Researcher: The target is phosphoglycerate mutase from Psychroflexus: MKRLILLRHGKSAWDNNLPDKKRPLKSRAFEDVEQVANAFQNENNYFFTMYSSPAIRAQTTAKLFAEKLKDRVEAFHIKEEFYTFDASEVVQLVLNLPDASDNILLVGHNPAYTQLINYFCEDASIDNLPTTGLVELQFKAKNWNTIKNAKLSLSIFPKNLRD

The starting minibinder is: QRRRRRRRAIARILRRVLRILNKLMDYVQDRIEEAEDEEEEETSSEEKERYRRRIRRLRIIYRILSLAYMIVSRILARLLN

All structures and binding effects here are computed, not measured.

The first mutant swaps binder Lys23 to Glu, Met25 to Tyr and Tyr27 to Ala. These rest against the target's Phe85, Pro111 and Trp14, respectively. Is it predicted to bind worse?

Modeller: Yes, far worse, with no reliable placement on the target. Changing side-chain size and charge probably disrupts packing against those rings, though no single swap can be blamed.

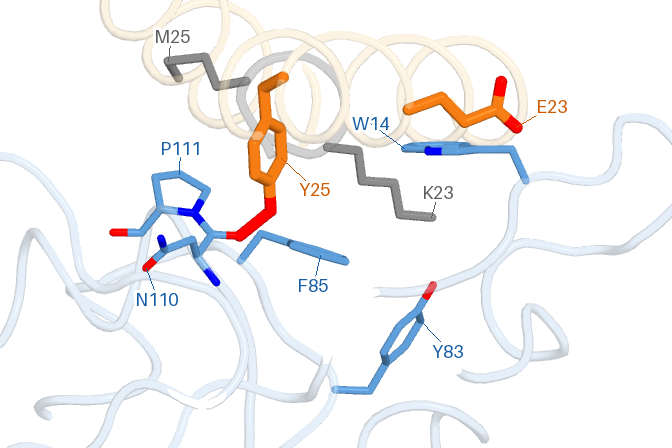
Binder Met25 to Tyr and Lys23 to Glu near target Phe85 and Pro111, with old side chains gray, new ones orange and target residues blue. Each close-up shows one of several predicted models, with close polar atoms joined by dashes; some don't hold up in repeat predictions, and the text doesn't count them.

Researcher: Take Arg31 to Glu and Glu33 to Asp. Arg31 grazes target Trp14, while Glu33 salt-bridges target Arg8 and hydrogen-bonds to Asn128 and the Thr131 backbone. Bad news for binding?

Modeller: Yes, predicted binding suffers badly, and the pose is uncertain. Asp keeps the charge but may be too short to reach Glu33's partners.

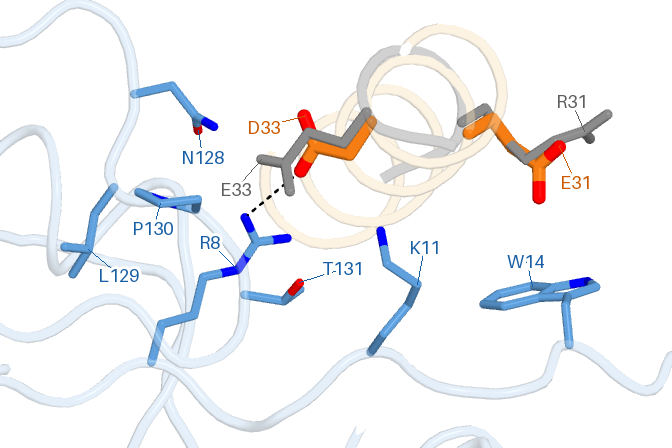
Binder Glu33 to Asp and Arg31 to Glu near target Arg8, Trp14 and Thr131.

Researcher: What is your verdict on Tyr27 to Thr, Arg31 to Asn and Glu33 to Arg? The first two touch target Trp14, and Glu33 pairs with target Arg8.

Modeller: Strongly unfavourable in the prediction, with no dependable pose. Shorter side chains may leave Trp14 uncovered, and Arg brings positive charge to an already basic patch.

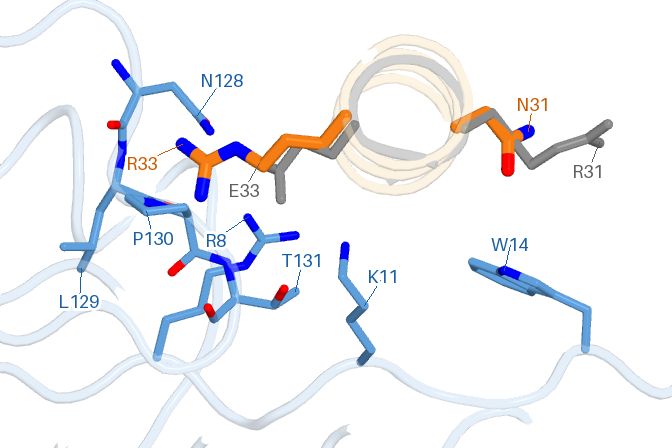
Binder Glu33 to Arg and Arg31 to Asn, overlaid on the earlier pose near target Arg8 and Trp14.

Researcher: Next come Asn22 to Ile, Asp26 to Ser and Asp37 to Lys. Asn22 hydrogen-bonds to the target's Phe85 backbone, Asp26 pairs with its Arg8 and Arg57, and Asp37 with its Lys11, Arg28 and Arg162. Is weaker binding expected?

Modeller: Yes, much weaker, and no convincing complex emerges. Placing Lys among positive target residues is a plausible cause, but the swaps aren't separated.

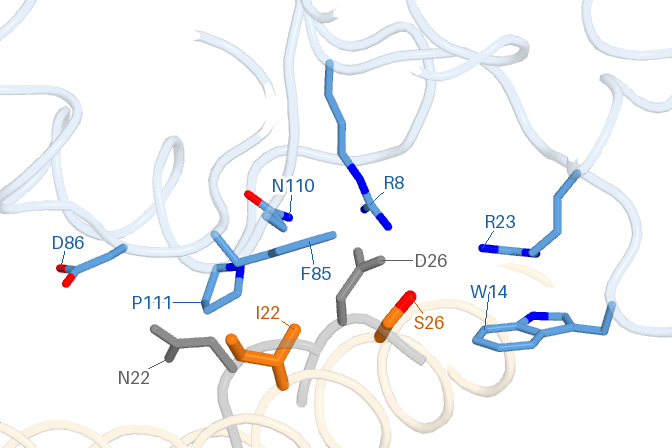
Binder Asp26 to Ser and Asn22 to Ile near target Arg8, Phe85 and Pro111.

Researcher: Are Lys23 to Ile, Gln29 to Leu and Glu33 to Arg bad news? The originals contact the target's Phe85, Asn128 and Arg8, respectively.

Modeller: Yes, modelled binding falls steeply, without a trustworthy pose. The charge reversal at 33 is suspect again, and Leu may suit its polar surroundings poorly.

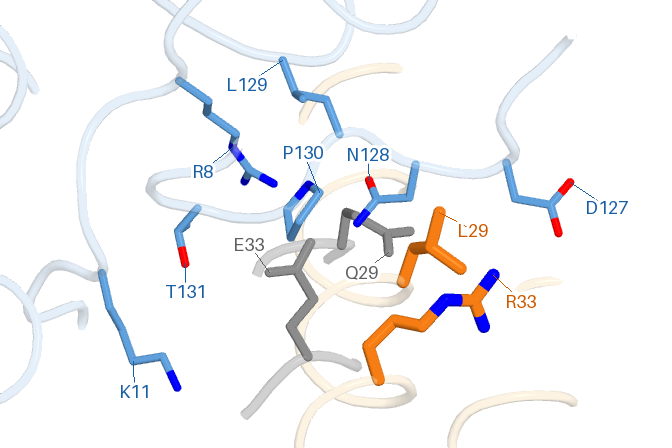
Binder Glu33 to Arg and Gln29 to Leu near target Arg8 and Asn128.

Researcher: How do you judge Gln29 to Asp with Glu34 to Asp? Gln29 leans on target Asn128, and Glu34 pairs with target Lys26.

Modeller: Very favourably: predicted binding rises sharply, making this the current lead. Asp29 salt-bridges target Arg8 and hydrogen-bonds to Asn110 and Asn128. Asp34 switches to target Lys11, which binder Asp30 and Glu33 also engage as they leave Arg8. Binder Asp26 loses target Arg57. The acids seem better distributed across the basic patch, though the swaps share the credit.

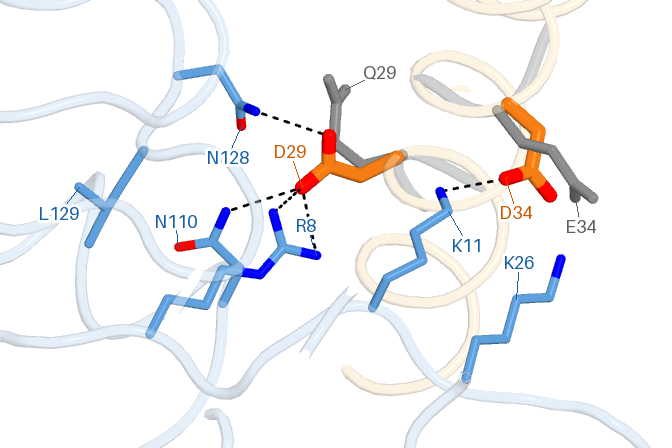
Binder Gln29 to Asp and Glu34 to Asp near target Arg8, Lys11 and Asn110.

Researcher: On that lead, consider Asn22 to Gln, Asp29 to Ala and Glu33 to Ser. Asn22 contacts target Phe85 and Pro111, Asp29 holds target Arg8, and Glu33 links target Lys11 and Thr131. Is binding predicted to worsen?

Modeller: Yes, greatly, and the binder shifts. Gln22 still packs but lacks the backbone hydrogen bond, Ala29 has no lasting contact, and Ser33 only brushes target Lys11 and Arg28. Removing the acids probably unmoors the helix.

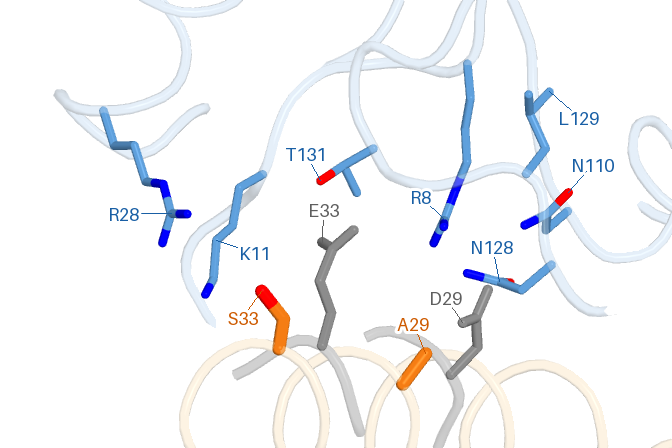
Binder Glu33 to Ser and Asp29 to Ala near target Arg8, Lys11 and Thr131.

Researcher: Is there trouble in Lys23 to Glu, Asp34 to Gln and Asp37 to Phe? They currently meet the target's Phe85, Lys11 and Arg28, respectively.

Modeller: Yes, expected binding drops heavily, and the placement is unreliable. Neither Gln nor Phe can form a salt bridge, and Glu23 might be repelled by target Asp20.

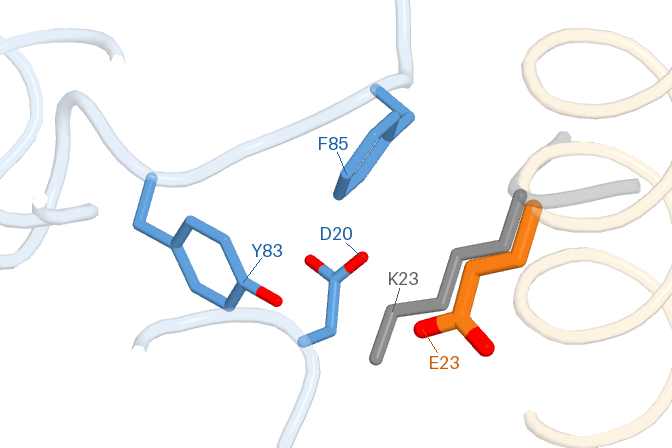
Binder Lys23 to Glu, overlaid on the earlier pose near target Asp20 and Phe85.

Researcher: Your verdict on Leu18 to Gln, Lys23 to Tyr and Asp30 to Glu? Leu18 has no regular partner, Lys23 lies against target Phe85, and Asp30 engages target Lys11.

Modeller: Favourable; predicted binding goes up, and this becomes the current lead. Gln18 skims target Asp86, Tyr23 packs against target Asp20 and Phe85, and Glu30 lies on target Trp14 while pairing with Arg23. Binder Arg19, Asp34 and Asp37 gain links to target Glu89, Trp14 and Lys11, respectively, though binder Asn22 loses its bond to the Phe85 backbone. Tyr's broad ring and Glu's extra reach may both help.

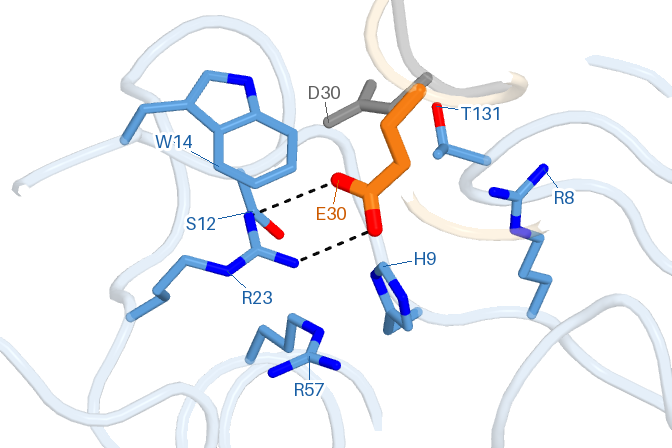
Binder Asp30 to Glu near target Trp14, Arg23 and Arg57.

Researcher: Now Asp29 to Gly, Arg31 to Ser and Glu33 to Gln. Asp29 ties into target Arg8, Asn110 and Asn128, Arg31 covers target Trp14, and Glu33 holds target Lys11 and Thr131. Should this bind worse?

Modeller: Yes, far worse by prediction. Gly29 and Ser31 lose touch, and the pose moves, pulling binder Tyr23 off target Phe85. Gln33 keeps hydrogen bonds to Thr131 but cannot salt-bridge. Lost charge may matter, and Gly can also loosen a helix.

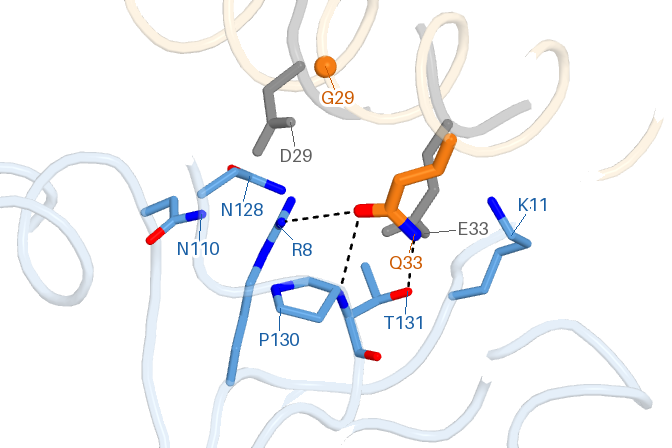
Binder Glu33 to Gln and Asp29 to Gly near target Arg8, Lys11 and Thr131.

Researcher: Would Arg19 to Leu, Asp37 to Ala and Tyr69 to Thr be bad news? Arg19 pairs with target Asp86 and Glu89, Asp37 with target Lys11 and Arg28, and Tyr69, on the second helix, grazes target Gln115.

Modeller: Yes, computed binding suffers severely. None of the replacements keeps a stable contact, and binder Tyr23 and Asp26 slide from target Phe85 toward Trp14. Salt bridges at both ends of the contact stretch probably hold the helix in position.

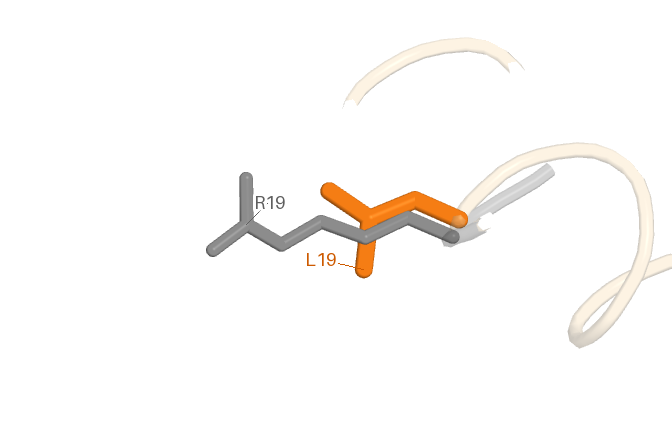
Binder Arg19 to Leu, with the old binder overlaid on the new pose and no target residues drawn.

Researcher: How would you rate Glu33 to Ile, Asp34 to Glu and Asp37 to Ser? All currently pair with target Lys11, and they also contact its Thr131, Trp14 and Arg28, respectively.

Modeller: Very unfavourably; predicted binding plunges, and no pose is credible. Ile and Ser strip acids from around Lys11, and the longer Glu34 apparently cannot compensate.

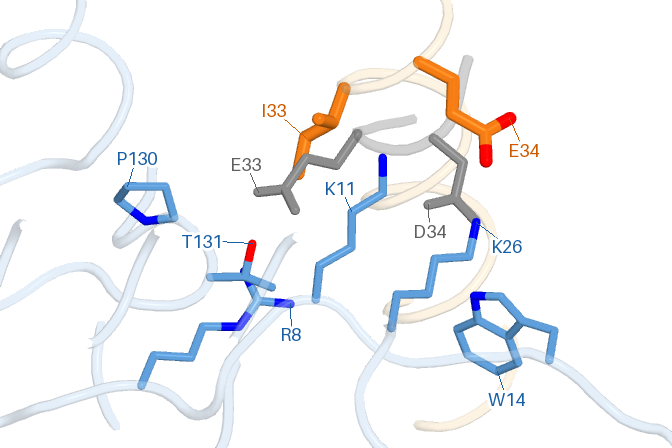
Binder Glu33 to Ile and Asp34 to Glu near target Lys11, Trp14 and Thr131.

Researcher: Consider Arg19 to Lys, Glu30 to Arg and Arg31 to Phe. Arg19 pairs with target Asp86 and Glu89, the others lie on target Trp14, and Glu30 also pairs with target Arg23. Is a loss predicted?

Modeller: Yes, a large one. Lys19 keeps the salt bridges and Phe31 the packing, but Arg30 sits close to the target's like-charged Arg23. Repulsion is the likeliest explanation, and binder Asp26 and Asp29 also let go of target Asn110.

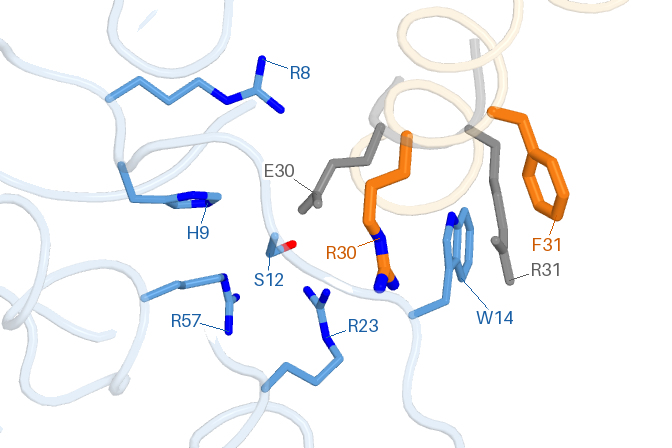
Binder Glu30 to Arg and Arg31 to Phe near target Trp14 and Arg23.

Researcher: Do Arg19 to Ser, Tyr23 to Trp and Asp37 to Ser spell trouble? Arg19 and Asp37 form the outer salt bridges, and Tyr23 contacts target Asp20 and Phe85.

Modeller: Yes, modelled binding is much poorer. Ser19 has no consistent partner, Ser37 just brushes target Arg28, and Trp23 trades target Phe85 for Trp14. The larger ring seems not to make up for the missing charges.

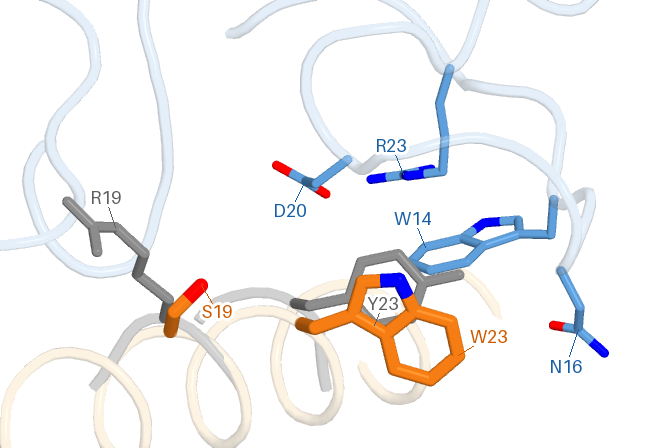
Binder Tyr23 to Trp and Arg19 to Ser near target Trp14 and Asp20, with the old binder overlaid on the new pose.

Researcher: What is the verdict on Asn22 to Ala, Asp26 to Ser and Ser66 to Glu? Asn22 touches target Phe85, Asp86 and Pro111. Asp26 pairs with target Arg8 and packs against Phe85 and Asn110. Ser66 makes no persistent contact.

Modeller: Favourable; expected binding improves, so this is the current lead. Ala22 nestles against target Phe85 and Asp86, Ser26 touches Phe85 and hydrogen-bonds to the target's Asn110 backbone, and Glu66 skims target Gln115. Binder Glu30, Glu40 and Tyr69 gain target Arg57, Lys159 and Asp86, respectively, while binder Asp29 loses its bond to Asn128. Small side chains may let the helix settle closer. Ser26 also appeared in a much weaker mutant, so its accompanying swaps or background evidently matter.

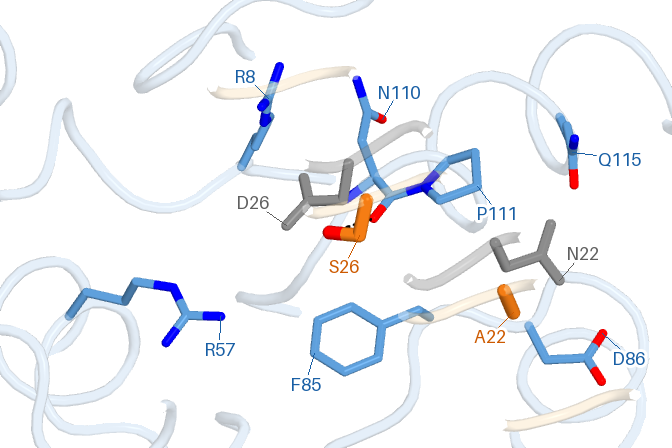
Binder Asp26 to Ser and Asn22 to Ala near target Phe85, Asp86 and Asn110.

Researcher: Take Met25 to Gln, Glu30 to Lys and Glu33 to Asp. Met25 rests on target Pro111, Glu30 pairs with target Arg23 and Arg57, and Glu33 holds target Thr131. Is this predicted to bind worse?

Modeller: Yes, far worse. Gln25 stays on Pro111, and Lys30 hydrogen-bonds to the target's Ser12 backbone but crowds its positive Arg23. Asp33 pairs with target Lys11 and loses Thr131, while binder Ser26 and Asp29 lose their bonds to target Asn110. Repulsion at 30 and short reach at 33 probably contribute.

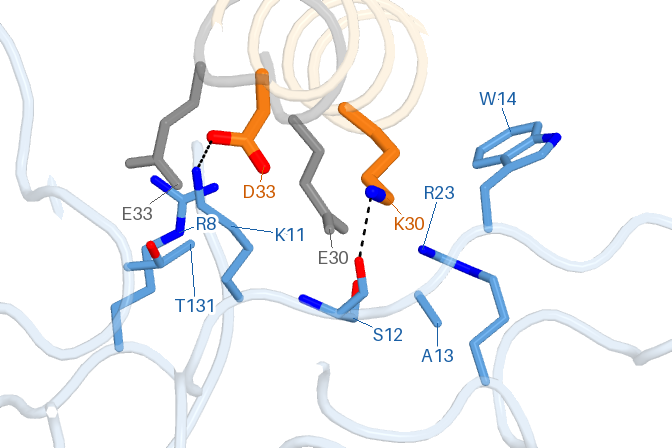
Binder Glu30 to Lys and Glu33 to Asp near target Lys11, Arg23 and Thr131.

Researcher: Which design comes out best overall?

Modeller: The one carrying Gln18, Ala22, Tyr23, Ser26, Asp29, Glu30, Asp34 and Glu66. It is predicted to bind far better than the start, with a confidently modelled interface: QRRRRRRRAIARILRRVQRILAYLMSYVDERIEDAEDEEEEETSSEEKERYRRRIRRLRIIYRILELAYMIVSRILARLLN

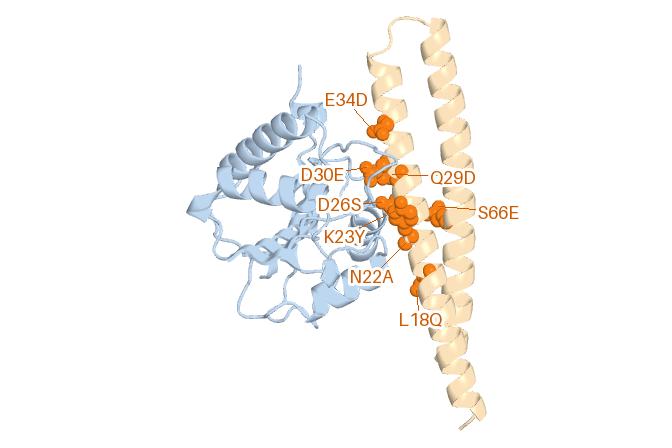
The final complex, with the target pale blue, the binder pale orange and side chains that differ from the start as orange spheres.

Researcher: What does this target want from a binder?

Modeller: The predictions favour a first helix that presents acids to the target's basic patch: Asp29 for Arg8, Glu30 for Arg23 and Arg57, Asp34 and Asp37 for Lys11 and Arg28, and Glu40 for Lys159. Binder position 33 seems to need Glu's length and charge near target Thr131, while 19 suits a positive side chain facing target Glu89.

For packing, they favour small binder residues at 22 and 26 and Tyr at 23 around target Phe85, Met25 on target Pro111, and Tyr27 and Arg31 on target Trp14. The second helix adds Tyr69 against target Asp86.

Since the swaps always come in groups, each preference is an inference. The predictions argue against positive charge at binder positions 30, 33 and 37, neutralising Asp29, and stripping the outer salt bridges at 19 and 37.